The target is a TetR-family transcriptional regulator from Paenibacillaceae, possibly just one domain of the protein. The site addressed here was a patch of helices and loops, mixing charged side chains with a few leucines. The binder was a 119-residue nanobody, numbered sequentially along its chain.

Target sequence: MPRLKEEQLQRIYEERKRQLTSAAVKVFAQRGLPGTKISMITAEAGVSHGLFYHYFKTKEELFIALVREAVETSLKEMDDLIRLTGSPIEKIRLLTEGMLDASGAPYFMLLHRARNFEEVPEEVGRLIREHPMDIYVKRLLPLFEEGQQRGEIADGDPEELIAGFLTVLSGVMVVGNGYSTPRTDWLLRFVEQR

Starting nanobody: QVQLQESGGGLVQAGGSLRLSCAASGSISSIYRMGWYRQAPGKLRELVAAIYRNGATLYADSVKGRFTISRDNAKNTVYLQMNSLKAEDTAVYYCNAFGEDDYLFQTYWGQGTQVTVSS

In silico complex, binder last:
């Protein structure tokens, strides 16, 4: 019986932690680290203020954990996407969907804010310096080159296409609320062969 | 606003076959992609297969040639035919859909169905 009880307690622990971290990524994405209070995170998660301290000592500890997770997950998801069987343009469509959806966009915004805006813990600063945006551009390069060879992706310098496309997606995420969001098919026109 | 209901999981011997189904209901006109992800114990969730409204498909390299995704538009149902199953295919399989509704992009998830491949 001790193993079964331990598994149940661990499941509850992980569920509450995930509830808290999901809320936190949204709040940090909207307000940044300096603009976030623990009370905002617990209110968003629908949990007591004291529950936060069961998992984390500070908002900075949580922020560091979320940035590390975002970097590690984005790299794995990109590598997995590149390895898929299917046409290059459909892989790029899947990438776009992952960056723009309600569960993915806050993590991208978290990284965007950490890279561009300020006062982050030194560990986050180190993570960002070790993972500049050009690592992602270079990983996508063979995919875009294959798409060009197949006639699916527009001619031109593929590094410029990738950088431009990621810039457009970043703009959608930063500006977007309150207006019609462009459909994925429309966004892909920035890179599709005409 | 979109609900996904998986079925078809279970226990099967290595080398065997299994067919998963995922029925979508609710605001389904906004869905452009459906597919399957899986998560094995101690591993991150990974895409297995996806199908777009226009019929285009994507497959994980590990399942290419063994798994086939298909869609019945009249029933708003996606199928995953899994052949030549291996122990490493053991995982919880989640149905997934991506939609674009007004001002939001949304990914929807089913509850998951267990697939266990015994040696």
């Amino acid at each position: 019986m001790p193993r079964l009880k331990e598994e149940q307690l661990q499941r509850i622990y992980e569920e509450r932690k995930r509830q808290l971290t999901s809320a936190a990524v949204k709040v940090f994405a909207q307000r940044g680290l300096p603009g976030t209070k623990i009370s905002m995170i617990t209110a968003e998660a629908g949990v007591s203020h004291g529950l936060f301290y069961h998992y984390f000592k500070t908002k900075e500890e949580l922020f560091i954990a979320l940035v590390r997770e975002a970097v590690e997950t984005s790299l794995k998801e990109m590598d997995d996407l590149i390895r898929l069987t299917g046409s290059p343009i459909e892989k790029i469509r899947l990438l776009t969907e992952g960056m723009l959806d309600a569960s993915g966009a806050p993590y991208f915004m978290l990284l965007h804010r950490a890279r561009n805006f300020e006062e982050v813990p030194e560990e986050v600063g180190r993570l960002i310096r070790e993972h500049p945006m050009d690592i992602y551009v270079k990983r996508l390069l063979p995919l875009f080159e294959e798409g060009q060879q197949r006639g699916e992706i527009a001619d031109g310098d593929p590094e410029e296409l990738i950088a431009g496309f990621l810039t457009v997606l970043s703009g959608v995420m930063v500006v977007g609320n309150g207006y019609s969001t462009p459909r994925t098919d429309w966004l892909l026109r920035f890179v599709e062969q005409r | 606003q979109v609900q996904l209901q998986e079925s078809g999981g279970g226990l099967v011997q290595a080398g065997g076959s299994l067919r998963l189904s995922c029925a979508a209901s609710g605001s389904i006109s906004s869905i452009y992609r459906m597919g399957w992800y899986r998560q094995a114990p101690g591993k991150l969730r990974e895409l297995v297969a996806a199908i777009y409204r226009n019929g285009a498909t994507l497959y994980a390299d590990s399942v290419k040639g063994r798994f086939t995704i298909s869609r019945d538009n009249a029933k708003n149902t996606v199928y995953l035919q899994m052949n030549s199953l291996k122990a490493e295919d053991t995982a919880v399989y989640y149905c997934n859909a991506f939609g674009e509704d007004d001002y939001l992009f949304q990914t929807y998830w089913g509850q998951g169905t267990q697939v266990t491949v015994s040696s």

All structures and binding outcomes were computed predictions, with nothing measured.

The first candidate put valine in place of Thr57, glycine in place of Leu58 and glutamine in place of Phe98. In CDR2, Thr57 only grazed the target, while Leu58 lay against its Gly86, Glu90 and Leu94. Phe98, in CDR3, rested on target Glu97 and Asp101. The candidate was expected to be a far weaker binder than the start. It found no reliable pose, perhaps because it had shed so much hydrophobic surface.

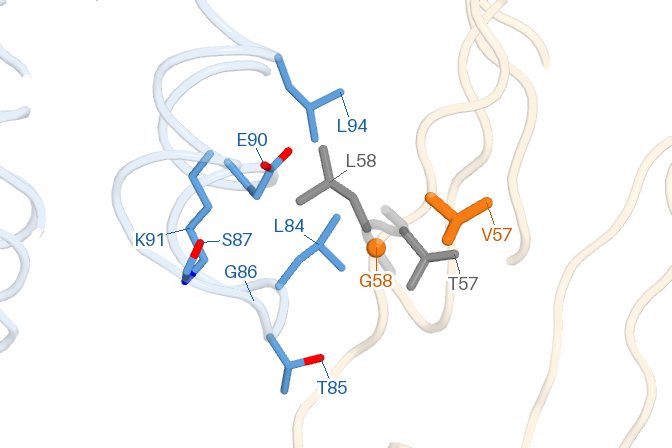
Glycine in place of Leu58 and valine in place of Thr57 near target Gly86, Glu90 and Leu94, with old side chains gray, new ones orange and target residues blue. These views use one predicted model apiece and draw its polar contacts as dashes; some don't hold up in repeat predictions, and the text doesn't count them.

Next came phenylalanine in place of Tyr52 and glycine in place of Phe105. Tyr52 had leaned on target Glu90, Arg93 and Glu97, hydrogen bonding to the last. Phe105 had touched target Leu100 and Thr181 and bonded backbone to backbone with Ala102. The prediction was a stronger binder, and this became the best design so far. Phe52 stayed on Glu90 and Arg93, while Gly105 hardly touched anything. Elsewhere, binder Tyr32 formed a hydrogen bond with Arg93, and Asn54 with Glu90, so a small resettling may have outweighed the losses.

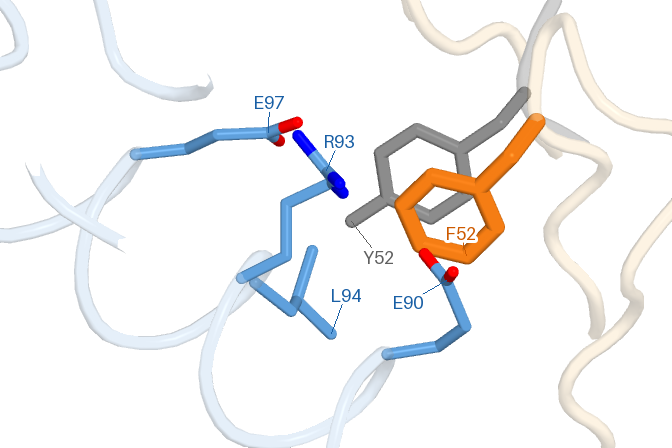
Phenylalanine in place of Tyr52 beside target Glu90, Arg93 and Glu97.

Another candidate tried phenylalanine in place of Tyr32, leucine in place of Arg33, alanine in place of Thr57 and valine in place of Gly105. In CDR1, Tyr32 bonded to target Arg93, and Arg33 lay on Leu94 and formed a salt bridge with Glu97. The other two made only glancing contact. Binding was expected to be much weaker, and no convincing complex emerged. Stripping CDR1 of its hydroxyl and positive charge was a plausible cause.

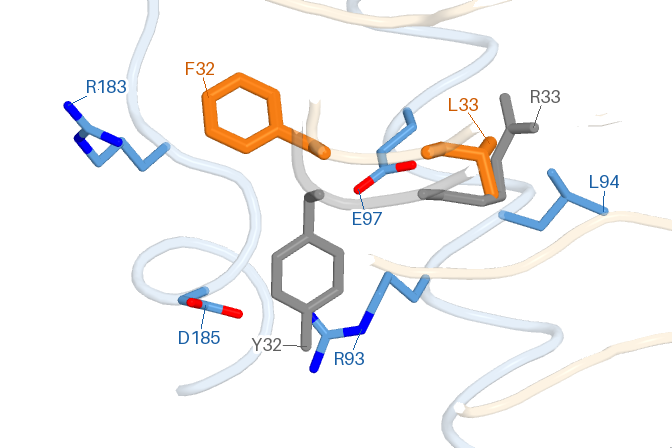
Phenylalanine in place of Tyr32 and leucine in place of Arg33 near target Arg93, Leu94 and Glu97.

Valine in place of Ala56, which touched target Glu90, was paired with isoleucine in place of Leu104, which touched target Thr181. This was expected to make a weaker binder. Val56 still met Glu90, but Ile104 had no lasting contact, and the binder lost Asn54's bond to Glu90 and Leu58's contact with Leu94. Branching close to the backbone may have fitted poorly at either position.

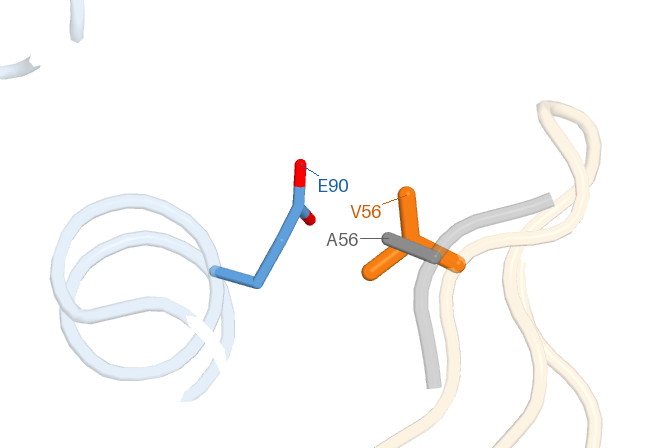
Valine in place of Ala56 next to target Glu90.

In CDR3, one candidate took glutamate in place of Asp101, arginine in place of Leu104 and alanine in place of Gly105. Only Leu104 had firm contact, with target Thr181. A far weaker binder was predicted. The nanobody shifted pose, with its Glu101 pairing with target Arg18, Arg104 with Glu69, and Ala105 touching Phe108. The long charged side chains may have favored this other surface, where Arg104 also sat near the like charge of Arg18.

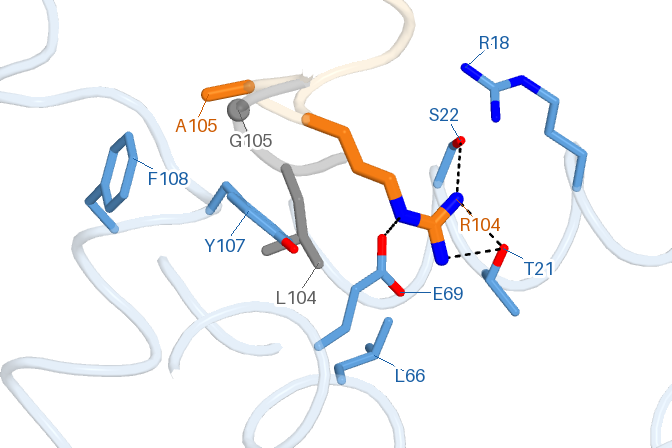
Arginine in place of Leu104 and alanine in place of Gly105 near target Arg18, Glu69 and Phe108, with the earlier binder overlaid on the new pose.

Serine then went in place of Asn54, Gly105 and Thr107. Asn54 had bonded to target Glu90, Gly105 had brushed Leu100 through Ala102, and Thr107 had hydrogen bonded to target Asp101. The result was expected to be a stronger binder and took over as the best design so far. Ser54 only skimmed Glu90, but Ser107 kept the bonds to Asp101, and Ser105 met Leu100 and restored the backbone bond to Ala102. Binder Phe98 also gained contact with target Asp101, and Asp102 a backbone bond to Thr181. Serine, less flexible than glycine, may have steadied CDR3.

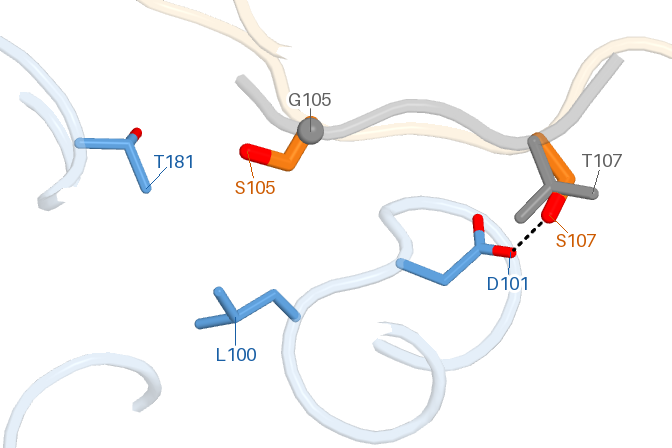
Serine in place of Gly105 and Thr107 near target Leu100, Asp101 and Thr181.

The following edits were leucine in place of Arg33, tyrosine in place of Phe98, asparagine in place of Ser105 and threonine in place of Ser107. Arg33 held the salt bridge to target Glu97, Phe98 covered Glu97 and Asp101, and the serines bonded to Ala102 and Asp101. The candidate was expected to bind far more weakly and had no dependable pose. Both candidates with Leu33 had now ended this way, casting suspicion on the lost salt bridge without isolating it.

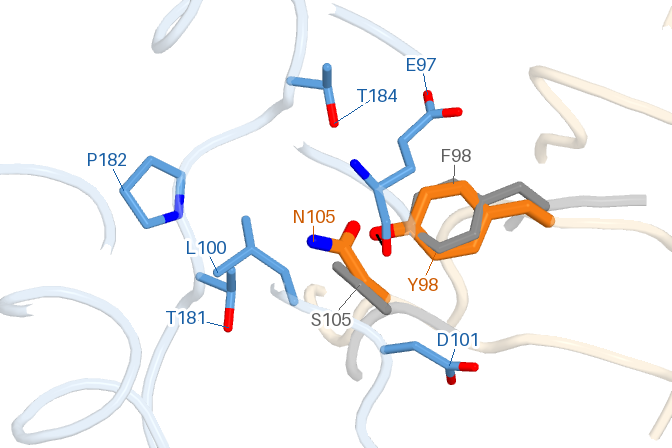
Tyrosine in place of Phe98 and asparagine in place of Ser105 near target Glu97, Leu100 and Asp101.

A further candidate carried glutamine in place of Tyr59, leucine in place of Tyr103 and asparagine in place of Gln106. Tyr59 bonded through its backbone to target Thr85, Tyr103 lay against Tyr179, and Gln106 grazed Asp101 and Ala102. Expected binding was much weaker. Gln59 kept the backbone bond and Asn106 remained peripheral, but Leu103 lost touch with the target, and binder Lys64 left Thr85. The missing aromatic contact may have contributed.

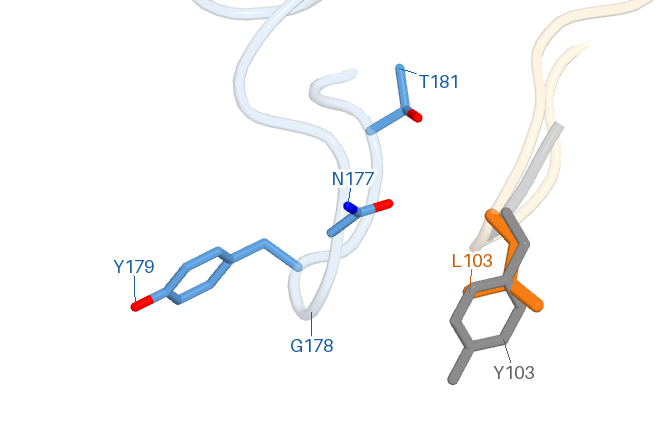
Leucine in place of Tyr103 near target Tyr179 and Thr181.

Lysine in place of Asp101, arginine in place of Tyr103 and valine in place of Ser105 came next. These residues had contacted target Arg183, Tyr179, and Leu100 and Ala102, respectively. The candidate was expected to bind about equally well and was not carried forward. Val105 kept serine's contacts, but Lys101 made none that lasted, Arg103 only brushed Thr181, and binder Glu100 lost contacts with Arg183 and Thr184. The contacts did not explain the tie, though it showed that Tyr103 could be replaced.

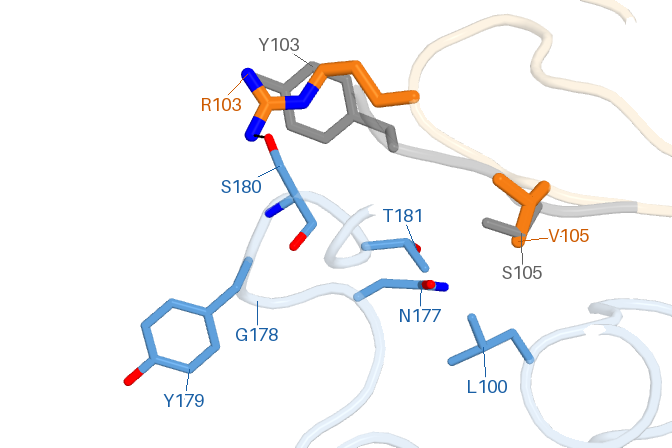
Valine in place of Ser105 and arginine in place of Tyr103 near target Leu100, Tyr179 and Thr181.

Another pairing put glutamate in place of Asp101, whose backbone bonded to target Arg183, and tyrosine in place of Gln106, which skimmed target Asp101 and Ala102. It was expected to be a weaker binder. Neither new residue made firm contact. Binder Tyr32 reached Glu97 and Thr184, but Asp102 and Ser107 lost their backbone bonds to the target, suggesting a looser CDR3.

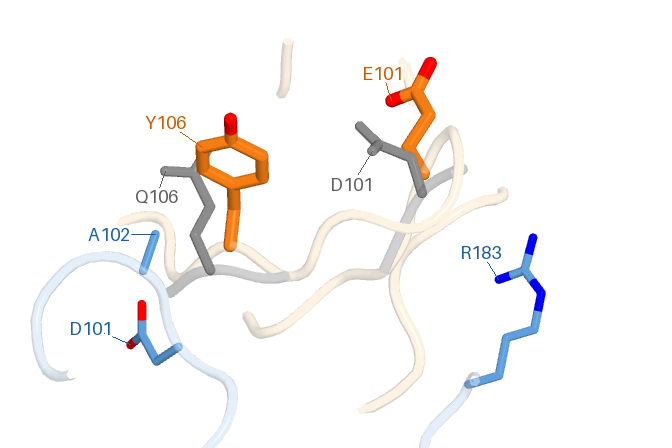
Tyrosine in place of Gln106 and glutamate in place of Asp101 near target Asp101, Ala102 and Arg183.

Two CDR3 acids were then exchanged, with leucine in place of Glu100 and valine in place of Asp101. Both had bonded through their backbones to target Arg183, and Glu100 also bonded to Thr184. Again the expectation was weaker binding. The pose changed, leaving Leu100 against target Asp101, Ser103 and Gly104, and Val101 without a partner. Hydrophobic side chains probably suited the polar Arg183 and Thr184 poorly.

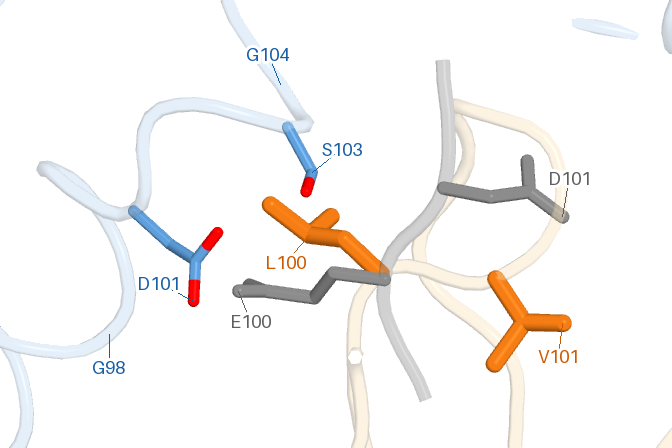
Leucine in place of Glu100 and valine in place of Asp101 near target Asp101, Ser103 and Gly104, with the earlier binder overlaid on the new pose.

The next candidate had isoleucine in place of Phe52, alanine in place of Leu58 and lysine in place of Phe98. Phe52 rested on target Glu90 and Arg93, Leu58 nestled among Leu84, Gly86, Glu90, Lys91 and Leu94, and Phe98 covered Glu97 and Asp101. It was expected to be a much weaker binder. No credible pose appeared, probably because so much hydrophobic contact vanished at once.

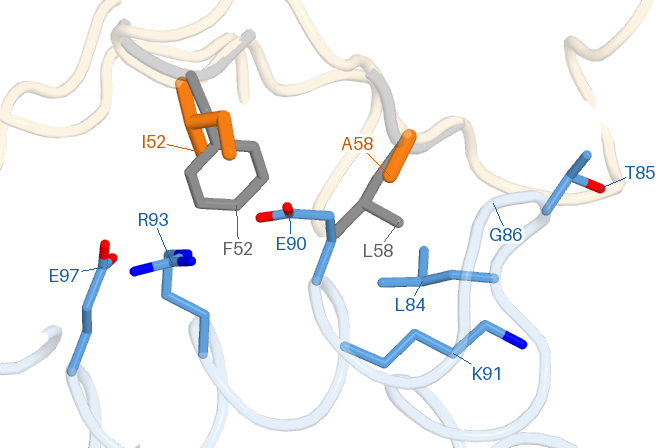
Alanine in place of Leu58 and isoleucine in place of Phe52 near target Leu84, Glu90 and Arg93, with the candidate overlaid on the earlier pose.

Leucine in place of Phe98, aspartate in place of Glu100 and tryptophan in place of Asp102 followed. Phe98 had covered target Glu97 and Asp101, Glu100 had held Arg183 and Thr184, and Asp102 had a backbone bond to Thr181 and a salt bridge to Arg183. Predicted binding was far weaker. In an altered pose, Leu98 and Trp102 met target Glu77, and Asp100 sat beside the like-charged target Asp101. Shortening one acid and removing another may have released the Arg183 end of the site.

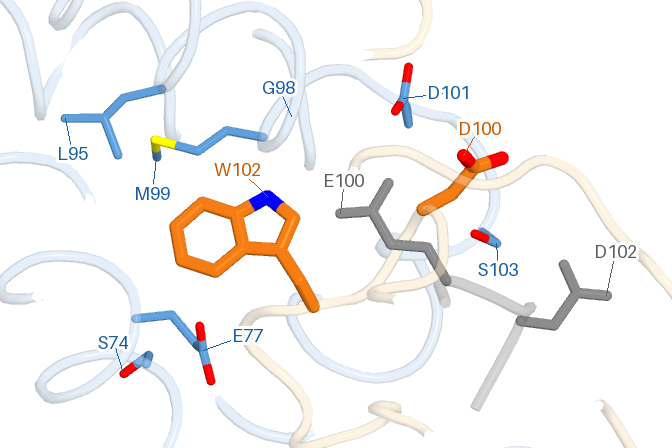
Aspartate in place of Glu100 and tryptophan in place of Asp102 near target Glu77, Leu95 and Asp101, with the earlier binder overlaid on the new pose.

One candidate combined lysine in place of both Tyr32 and Asp102, glutamate in place of Asp101 and tyrosine in place of Gln106. By then Tyr32 had no stable contact, and Gln106 little. Asp101 bonded to target Arg183, and Asp102 to Thr181 and Arg183. This was expected to be a stronger binder and became the best design so far. Glu101 and Lys102 kept their backbone bonds, Tyr106 settled on target Ala102 and Ser103, and Lys32 stayed free. Since Glu101 and Tyr106 had fared worse by themselves, one or both lysines apparently made the difference. The contacts did not show why, as the salt bridge to Arg183 was actually lost.

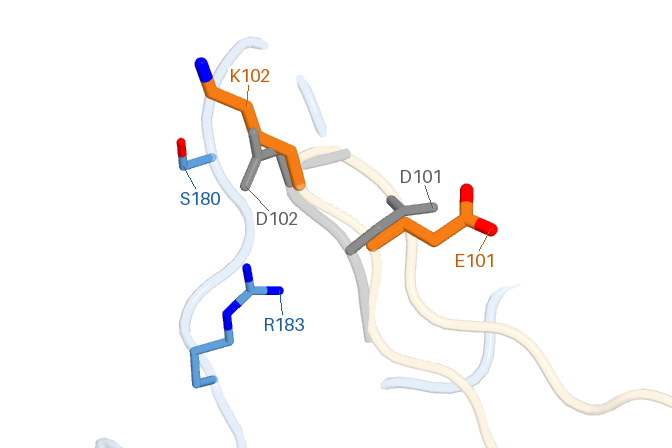
Lysine in place of Asp102 and glutamate in place of Asp101 near target Ser180 and Arg183.

Then came leucine in place of Phe52, histidine in place of Tyr59, glycine in place of Phe98 and glutamine in place of Glu100. The old residues had met, in turn, target Glu90 and Arg93, Thr85, Glu97 and Asp101, and Arg183 and Thr184. A much weaker binder was expected. His59 kept the backbone bond, but Leu52 lost Arg93, Gly98 lost its contacts, and Gln100 traded Thr184 for Pro182. Losing both phenylalanine rings and the acid probably loosened the whole interface.

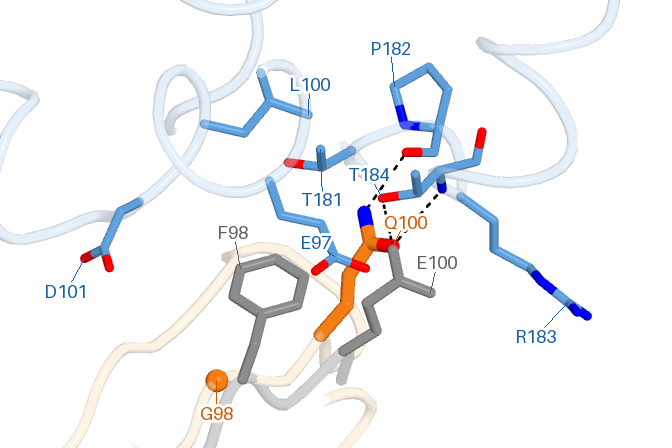
Glutamine in place of Glu100 and glycine in place of Phe98 near target Glu97, Pro182 and Arg183.

Phenylalanine in place of Tyr59 was tried with tyrosine in place of Phe98 and glycine in place of Glu100. Tyr59 had bonded to target Thr85, Phe98 had covered Glu97 and Asp101, and Glu100 had held Arg183 and Thr184. Binding was expected to be weaker. Both new rings preserved the old contacts, whereas Gly100 made none and the binder's Glu101 and Lys102 lost their backbone bonds. That pointed to Glu100 as a likely support for the loop.

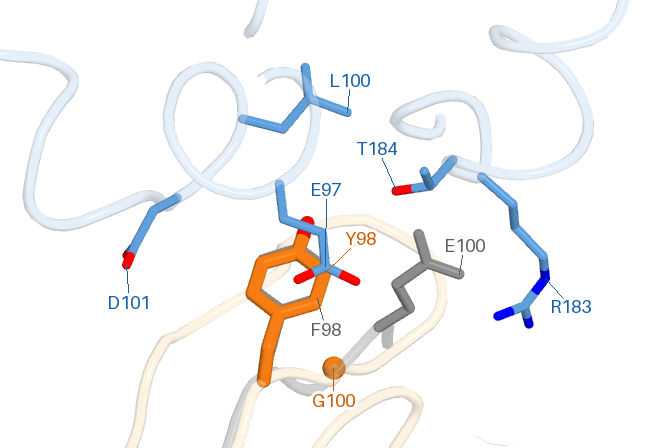
Tyrosine in place of Phe98 and glycine in place of Glu100 near target Glu97, Arg183 and Thr184.

Valine in place of Phe52, which lay on target Glu90 and Arg93, was combined with glutamine in place of Glu101, whose backbone bonded to Arg183. The candidate was expected to be a weaker binder. Gln101 kept its bond, but Val52 scarcely reached its partners, and binder Leu58 lost Lys91 and Leu94. Valine was probably too small to stand in for the ring.

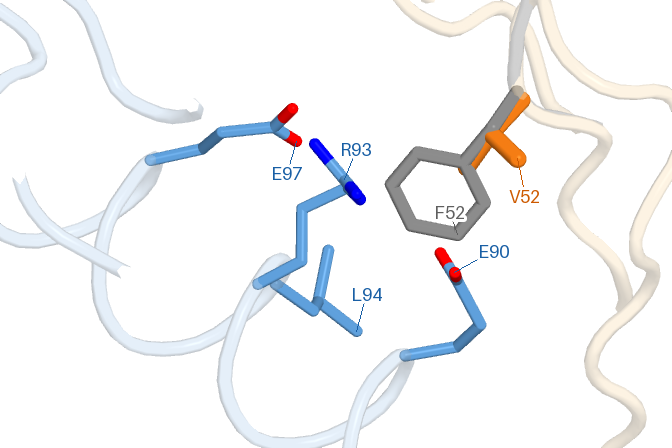
Valine in place of Phe52 near target Glu90, Arg93 and Leu94.

The best design overall was the one with Lys32, Phe52, Ser54, Glu101, Lys102, Ser105, Tyr106 and Ser107. It had a confidently predicted interface and was expected to be a far stronger binder than the start.

Final nanobody: QVQLQESGGGLVQAGGSLRLSCAASGSISSIKRMGWYRQAPGKLRELVAAIFRSGATLYADSVKGRFTISRDNAKNTVYLQMNSLKAEDTAVYYCNAFGEEKYLSYSYWGQGTQVTVSS

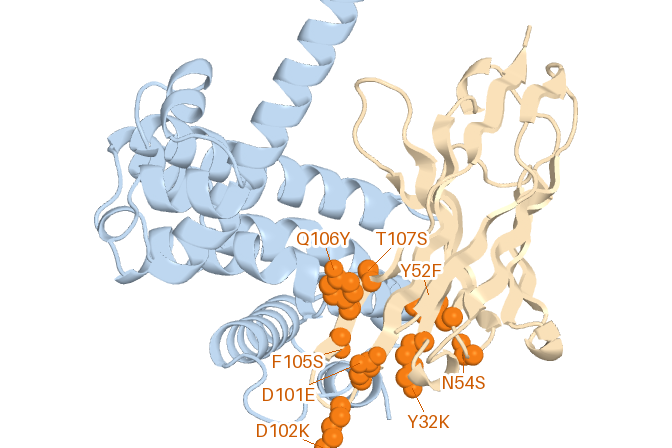
The final complex, with the target pale blue, the binder pale orange and side chains that differ from the start shown as orange spheres.

Because edits always came in groups, the lessons for single positions remained inferences. Against the target's stretch from Leu84 to Asp101, the predictions favored bulky side chains: binder Leu58 among Leu84, Lys91 and Leu94, Phe52 across Glu90 and Arg93, and Phe98 over Glu97 and Asp101, with Arg33 supplying a positive partner for Glu97.

In CDR3, they favored Glu100 against target Arg183 and Thr184, backbone bonds from positions 101, 102 and 105, and a small hydroxyl side chain at 107 facing target Asp101. Positions that bonded through the backbone, including 59, could keep those bonds with quite different side chains. The edits to avoid, by these predictions, were shrinking Leu58, removing the rings at 52 or 98, neutralizing Arg33, and shortening or neutralizing Glu100.